# Reading a nanobody's interface with ThiS

The starting design was a 126-residue nanobody that sat against the thiamine biosynthesis protein ThiS from Desulfosarcina, making contact mostly through its third binding loop, CDR3.

Target sequence: MIEIILNDLPQQVPANTSLEALIRDLGEADPDLIVELNGRFVYARDYATTFVTAGDRLEFINPNFGG

Starting nanobody: QVQLVESGGGLVQAGGSLRLSCAVSGRTSSVWLVGWFRQAPGKEREFVAGIDWSGASTYVADSAKGRFTISRDNAKNSVYLQMDSLKPEDTALYYCAADTGDTGIITFATSEMDYWGQGTQVTVSS

The two are predicted to dock like this:
């Protein structure tokens, strides 16, 4: 397990977890989801090949949700 | 400025094993990620496994988990893909690729890889 910061909160996830696996396991179903990893936008087509590491800052942004 | 040469491909029966090698040369100090990709006929090139250049962390696509292992020899500039329990659907041209842009994220998106080898063919017969 490694720790990341997801939407400003600590989160434990398995080491070498892809963004695709994380999104699936957290139940994010919004087709308009915006993902930023360490301040960088990540395209949905790249989720399966982009991986989180310890200390990463990950932001899930739902355009229809203010806060 | 970075060259990659794959070797180790061949014909093998289903259930067999192969070990692919990727020799990395040139400005190797600029390399921070190396990945293995494959392209079967009629399909897009897809990520198989990757490693950071320090060799501390490895990443494997779901289709290869439990069967393929990526590693690096720290004394050499070579990256290896050990492929076990091979299936006919693993038949493809296998490429290694290097990313020299440190973007602050671990990604093996094909558009992010700066240098590519010419590939080595793996054929798995039933």
């Amino acid at each position: 397990m490694i720790e990341i910061i997801l939407n400003d909160l600590p989160q434990q996830v398995p080491a070498n977890t892809s963004l695709e696996a994380l999104i699936r396991d957290l139940g994010e179903a919004d087709p308009d989801l915006i993902v930023e990893l360490n301040g960088r936008f990540v395209y949905a087509r790249d989720y399966a090949t982009t991986f989180v590491t310890a200390g990463d800052r990950l932001e899930f942004i739902n355009p229809n949700f203010g806060g | 400025q970075v060259q990659l040469v794959e070797s180790g491909g061949g014909l093998v029966q289903a259930g067999g094993s192969l070990r692919l090698s990727c020799a990395v040369s040139g400005r190797t100090s600029s390399v921070w990620l190396v990945g293995w990709f494959r392209q079967a006929p009629g399909k897009e090139r897809e990520f198989v496994a990757g490693i950071d250049w320090s060799g501390a962390s490895t990443y494997v696509a779901d289709s290869a988990k439990g069967r393929f292992t990526i590693s690096r020899d720290n004394a050499k500039n070579s990256v290896y893909l050990q492929m076990d329990s091979l299936k006919p659907e693993d038949t493809a041209l296998y490429y290694c690729a290097a990313d020299t842009g440190d973007t602050g994220i671990i990604t093996f998106a094909t558009s992010e890889m700066d240098y590519w080898g010419q590939g080595t063919q793996v054929t798995v017969s039933s």

No design here was made or tested in a lab; the structures and binding effects are all predictions. Numbering is sequential along each chain, without an antibody scheme, and residues belong to the nanobody unless labelled as the target's.

In CDR3, I106 and F108 formed backbone-to-backbone hydrogen bonds with target F51 and T49, while I105 rested against target L37 and R40. That arginine also met T103 and E112. Outside the loop, framework F47 and CDR2's Y59 helped surround target F51.

Each variant was built on the best design so far, the incumbent, and its mutations were carried forward only if it took over that role.

## Around target F51 and R40

The first variant combined Y59→T, F108→Y and A109→E. Y59 had touched target N16 and F51, F108 had leaned on the same phenylalanine, and A109 had lain against target D46. By the model's reckoning, this was a far weaker binder than the incumbent. No reliable pose emerged. A glutamate beside an aspartate could be repelled, though disturbing the aromatic cluster may have mattered as much.

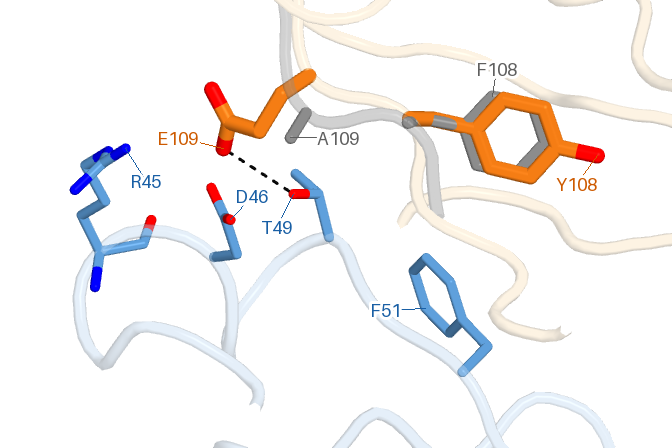
A109→E and F108→Y near target D46, T49 and F51, with old side chains gray, new ones orange and target residues blue. Dashes in these pictures mark polar contacts in a single prediction; only those that persist from model to model count as bonds in the text.

Next came T28→I and E112→R. T28, in CDR1, had no lasting target contact, whereas E112 formed a salt bridge with target R40. The pair seemed to diminish predicted affinity. Neither new residue engaged the target, and T103 also lost hold of target R40. Replacing an attractive charge with a repulsive one probably unsettled that patch.

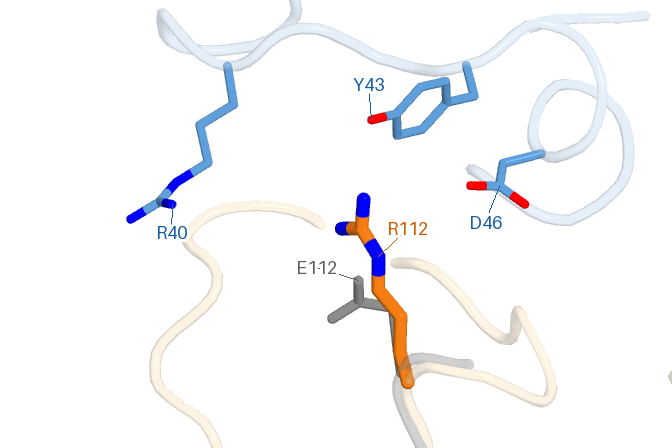
E112→R near target R40, Y43 and D46.

I105→P and E112→Q changed the isoleucine lying on target L37 and R40, along with the salt-bridging glutamate. With these mutations, computed affinity fell sharply. The complex had no dependable pose. Proline restricts the backbone and lacks isoleucine's reach, while glutamine removes the charge, so either could have contributed.

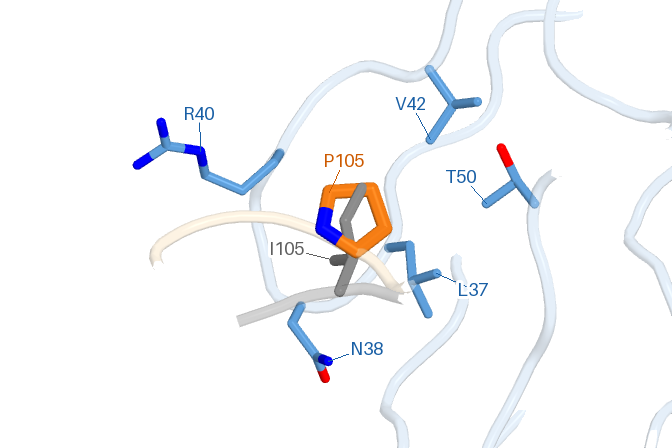
I105→P near target L37, N38 and R40.

G104→T, I105→G and I106→P rewrote a stretch that bonded to target N38, covered target L37 and R40, and paired with the backbone of target F51. In simulations of the complex, this variant was predicted to bind far less favorably than the incumbent. It could not be placed with confidence. Glycine has no side chain to bury and proline no amide hydrogen to donate, so both packing and pairing plausibly suffered.

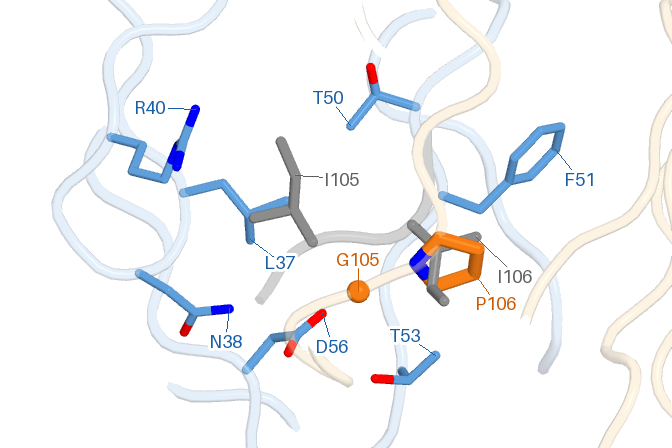
I106→P and I105→G near target L37, R40 and F51.

T103→V, I106→V and E112→Y came together. T103 had hydrogen-bonded to target R40 and pressed against it, E112 had paired with its charge, and I106's side chain had touched target F51. Against the target, the variant was predicted to perform better than the incumbent, and replaced it. V103 bonded to target R40 through its backbone, V106 kept its backbone pairing while settling against target T53, and Y112 grazed target R40, F41 and D46. The salt bridge was evidently dispensable here, although no single mutation could claim the gain.

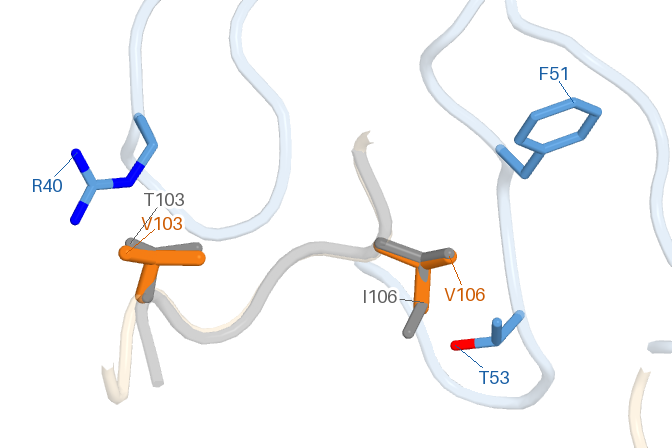
I106→V and T103→V with target R40, F51 and T53.

I105→L and A109→Y altered the residues facing target L37 and R40 and, farther along, target D46 and T49. The model judged this a much weaker binder than the incumbent. Those contacts all persisted, and Y109 also reached target R45, so the contacts alone did not explain the drop. Leucine's different branching or tyrosine's bulk may have fitted poorly.

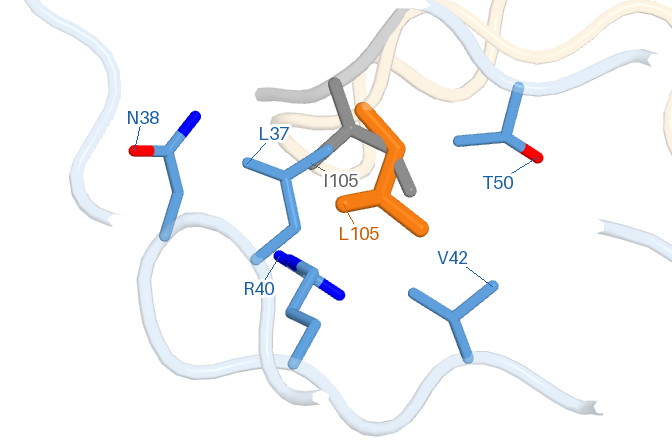
I105→L near target L37, R40 and V42.

## The rim and the flanks of CDR3

Of the positions changed by W32→Y, Y59→N and D99→L, only Y59 had steady contacts, with target N16 and F51. The mutations appeared to enhance predicted affinity, and this variant became the incumbent. N59 still touched target F51, while Y32 and L99 stayed off the interface. T58 lost its backbone bond to target N16, and V103 its packing against target R40. The contacts offered no clear reason for the improvement.

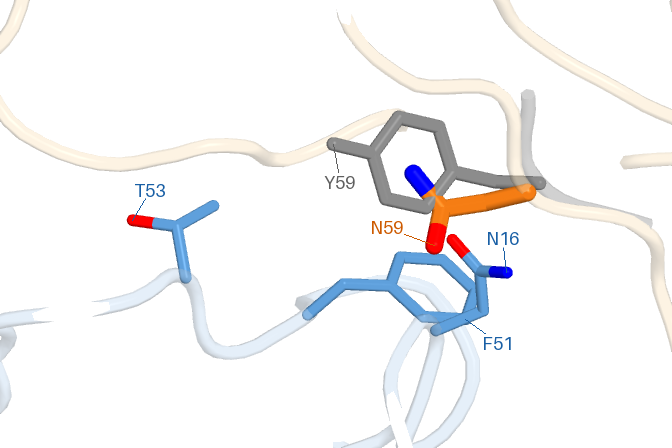
Y59→N near target N16, F51 and T53.

V103→N and Y112→V replaced a valine whose backbone bonded to target R40 and a tyrosine that brushed target R40 and D46. So modified, the binder's computed affinity fell steeply. N103 preserved the backbone bond, but V112 made no steady contact. Losing the ring's reach may have hurt, as may the added polarity at 103.

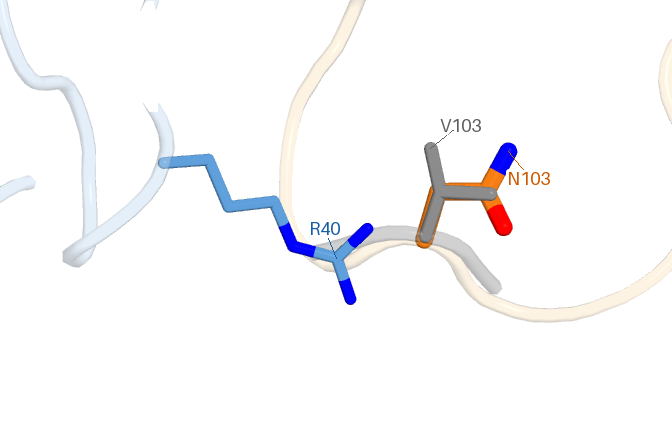
V103→N beside target R40.

G55→S in CDR2 and T100→D in CDR3 changed residues with no persistent target contact. In simulations, the variant was predicted to bind more favorably than the incumbent, and both mutations were kept. Neither new side chain held the target either. An indirect effect on loop shape was possible, but the contacts did not establish one.

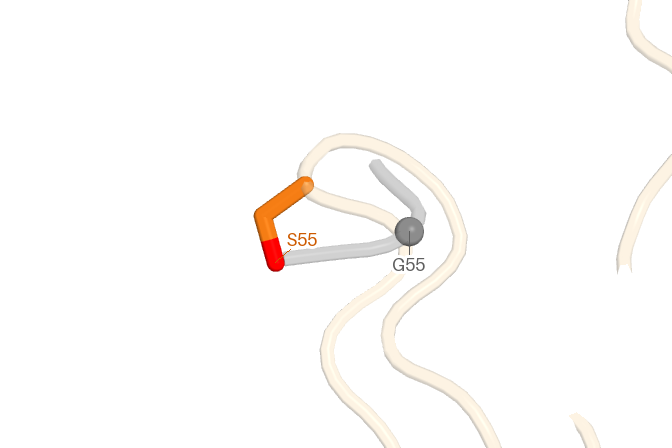
G55→S, with no target residue close enough to be drawn.

V106→I, Y112→R and D114→N followed. V106 lay against target T53, Y112 by now rested on target R40, and D114 had no steady partner on the target. This variant was predicted to perform worse than the incumbent. I106 retained the backbone pairing but lost the contact with target T53, and neither R112 nor N114 engaged the target. As before, arginine at 112 looked ill suited to a neighboring positive charge.

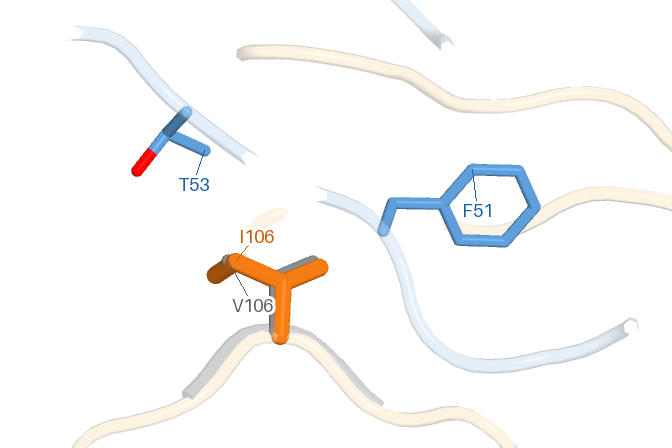
V106→I near target F51 and T53.

## Along target T50 and the N38 loop

T107→R and Y112→G removed a threonine that both touched and hydrogen-bonded to target T50, plus the ring on target R40. By the model's estimate, the result was a far weaker binder than the incumbent. R107 touched target D46 and T50 without the hydrogen bond, and G112 made no lasting contact. V106 and A109 also lost their packing against target T53 and D46, suggesting that the loop sat less snugly.

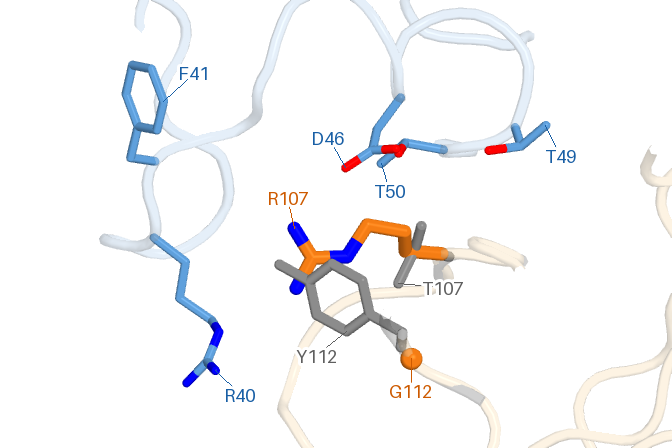
T107→R and Y112→G near target R40, D46 and T50.

N59→Y, F108→S and Y112→A changed the asparagine and phenylalanine that met target F51 and the tyrosine on target R40. Together they seemed to diminish predicted affinity greatly. No trustworthy pose remained. Since earlier incumbents had accommodated Y59, stripping the aromatic rings from CDR3 was the likelier cause.

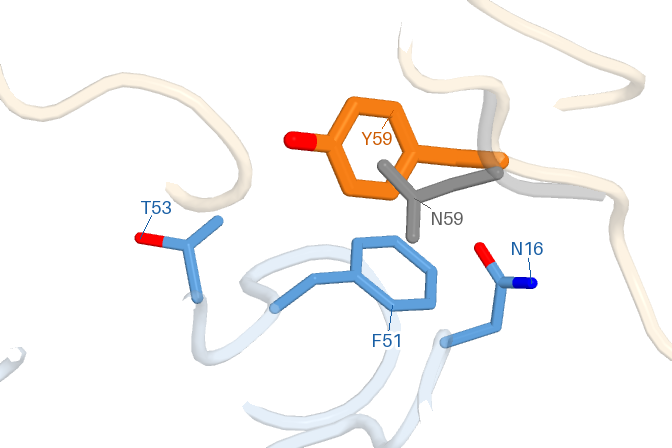
N59→Y, laid onto the earlier design's pose, near target N16, F51 and T53.

T58→L and G104→Q replaced a threonine skimming target N16 and the glycine whose backbone bonded to target N38. With this pair, modelled affinity fell. Both interactions survived, and V60 and V106 gained packing against target F51, but N59 lost its own, and V103's bond to target R40 disappeared. A side chain at 104 may have shifted the neighboring backbone.

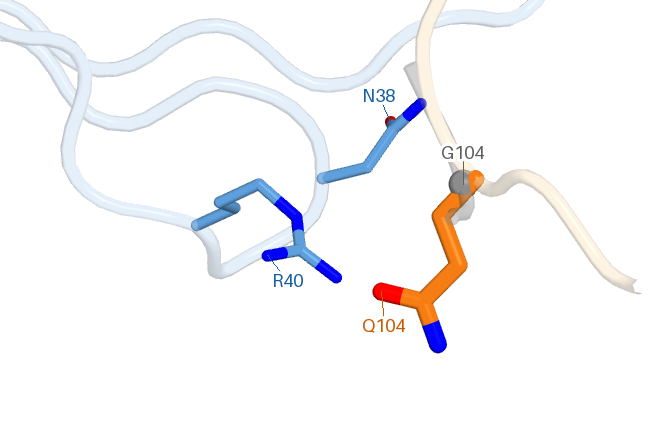
G104→Q near target N38 and R40.

V103→Y, T107→Y and Y112→D altered the residues at 103 and 112 that met target R40, and the threonine bonded to target T50. In the simulated complex, the variant was computed to bind far less favorably than the incumbent. Y103 added packing against target R40, and V60 and K65 gained bonds to target N16. However, Y107 lacked threonine's hydrogen bond, V106 and A109 lost packing, and D112 sat close to target D46. Charge repulsion and a looser loop probably outweighed the additions.

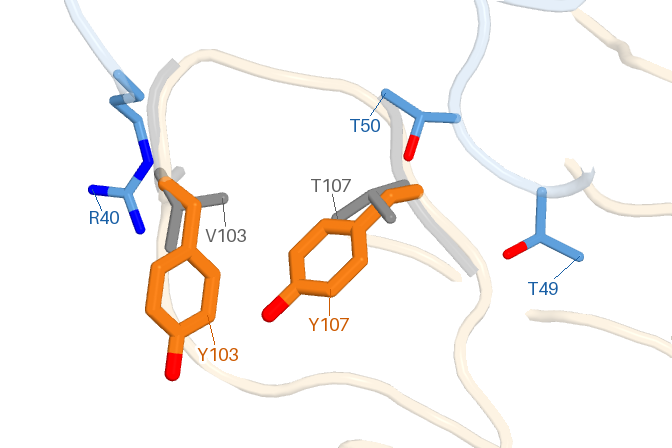
T107→Y and V103→Y with target R40, T49 and T50.

T58→F, G104→V and I105→V revisited the light touch on target N16, the bond to target N38 and the packing against target L37 and R40. Predicted performance was far worse than the incumbent's. F58 remained marginal, and V104 kept its bond while adding side-chain contact with target N38. V105 reached only target L37, and V103 lost its bond to target R40. The shorter side chain at 105 and extra bulk at 104 may both have loosened the grip on that arginine.

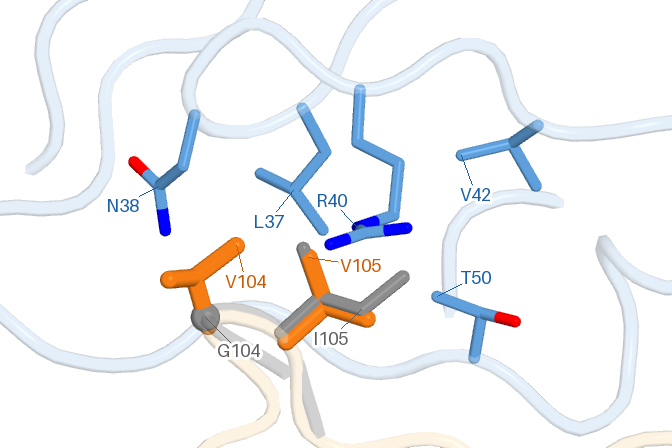
I105→V and G104→V near target L37, N38 and R40.

## Across the face from target L37 to F51

N59→L, S111→Y and Y112→Q changed residues that respectively touched target F51, grazed target D46 and lay on target R40. The model rated this a much weaker binder than the incumbent. L59 contacted target N16 and F51, and Y111 met target R45 and D46, hydrogen-bonding to the latter. Q112 only brushed target D46. The added contacts perhaps could not make up for losing the ring at 112.

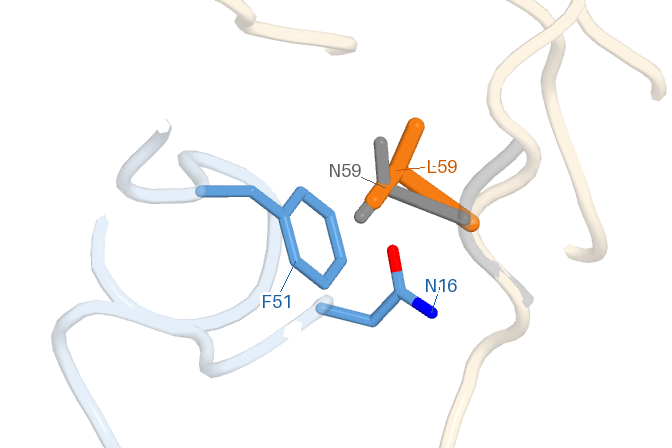
N59→L near target N16 and F51.

N59→S, I105→L and F108→N replaced side chains around target F51, together with the isoleucine on target L37 and R40. The combination appeared to cut predicted affinity severely. The model found no convincing pose. Small polar residues would cover a phenylalanine poorly, and L105 had already appeared in another large loss.

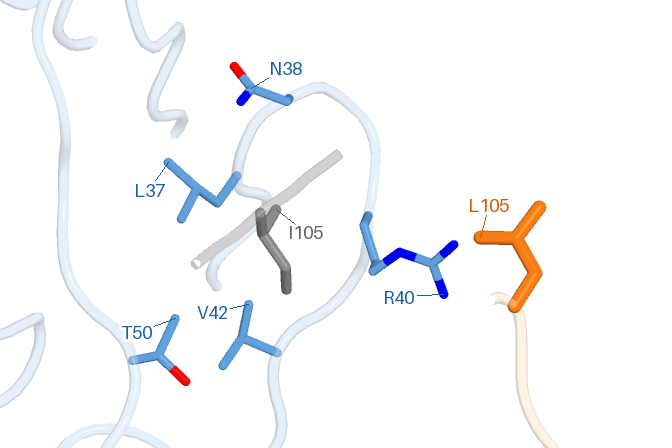
I105→L, laid onto the earlier design's pose, near target L37, R40 and V42.

I105→D and T107→N changed that same isoleucine and the threonine bonded to target T50. With these mutations, computed affinity dropped a long way. D105 still touched target L37, bonded to target N38 and formed a salt bridge with target R40. N107 bonded to target T49 and T50, and V60 and K65 to target N16. Yet G104's bond and the packing by V106 and A109 vanished. Partly burying a carboxylate costs it water, which the new polar contacts may not have repaid.

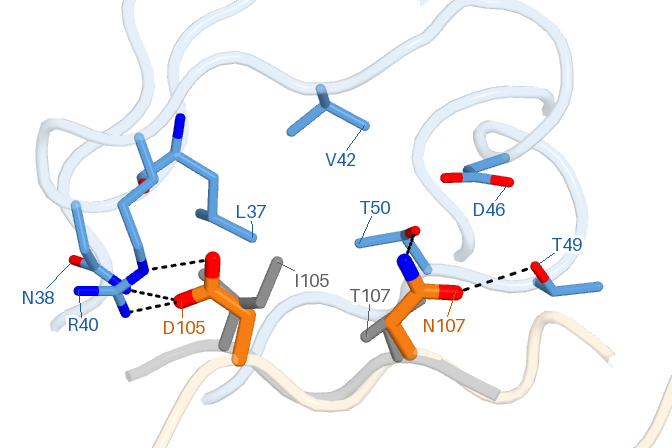
I105→D and T107→N near target L37, N38, R40, T49 and T50.

G104→T, V106→I and T107→S changed the partners of target N38, of target F51 and T53, and of target T50. Against the target, this variant was predicted to fare far worse than the incumbent. Each position kept its hydrogen bond, but I106 leaned on target F51 instead of T53, and V103 lost its bond to target R40. That bond had also vanished with Q104 and V104, suggesting that the local backbone needed glycine.

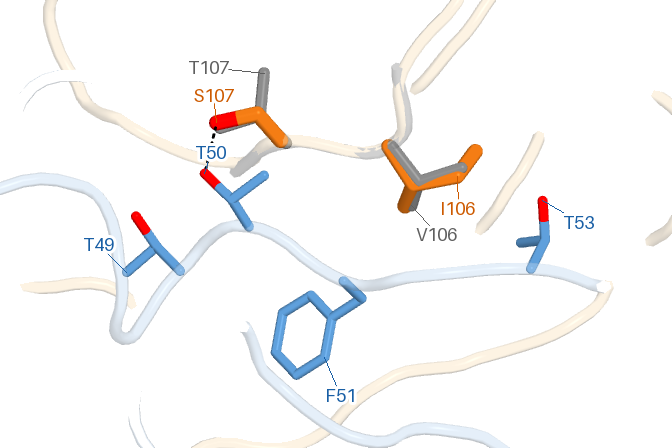
V106→I and T107→S near target T50, F51 and T53.

## The interface as a whole

The best design was the incumbent established by G55→S and T100→D, which also carried W32→Y, Y59→N, D99→L, T103→V, I106→V and E112→Y. It was predicted to bind far better than the start, with a confidently modelled interface.

Final nanobody: QVQLVESGGGLVQAGGSLRLSCAVSGRTSSVYLVGWFRQAPGKEREFVAGIDWSSASTNVADSAKGRFTISRDNAKNSVYLQMDSLKPEDTALYYCAALDGDVGIVTFATSYMDYWGQGTQVTVSS

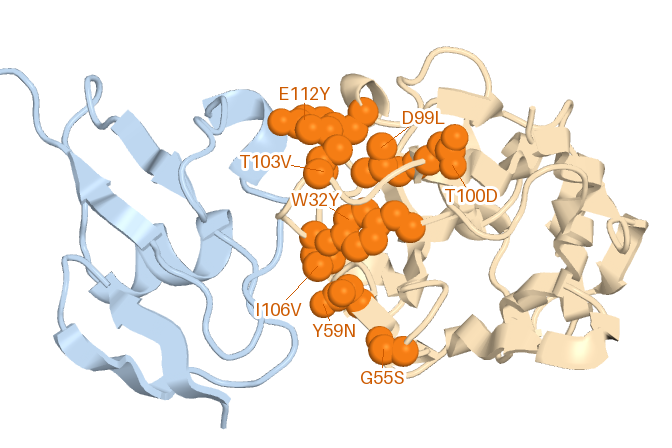
The final complex, with the target pale blue, the binder pale orange and side chains that differ from the start as orange spheres.

Because mutations always came in groups, preferences at single positions remain inferences. The predictions favored a CDR3 that laid its backbone along the target, with V103 and G104 bonding to target R40 and N38, V106 to target F51, and F108 and A109 to target T49.

On that backbone, they favored glycine at 104, isoleucine at 105 against target L37 and R40, a compact valine at 106 beside target T53, and threonine at 107 to both touch and bond to target T50. Target F51 suited the nonpolar ring of F108, supported by F47 and N59. A small alanine at 109 fitted beside target D46, and tyrosine at 112 offered a flat face to target R40.

The predictions disfavored variants with proline in the contact stretch, new acidic residues near target D46, or arginine at 112. Even conservative replacements at 105, 107 and 108 accompanied large losses, and extra contacts were no reliable gain. What the predictions favored for this target was keeping the close fit of that central stretch while adjusting the residues around it.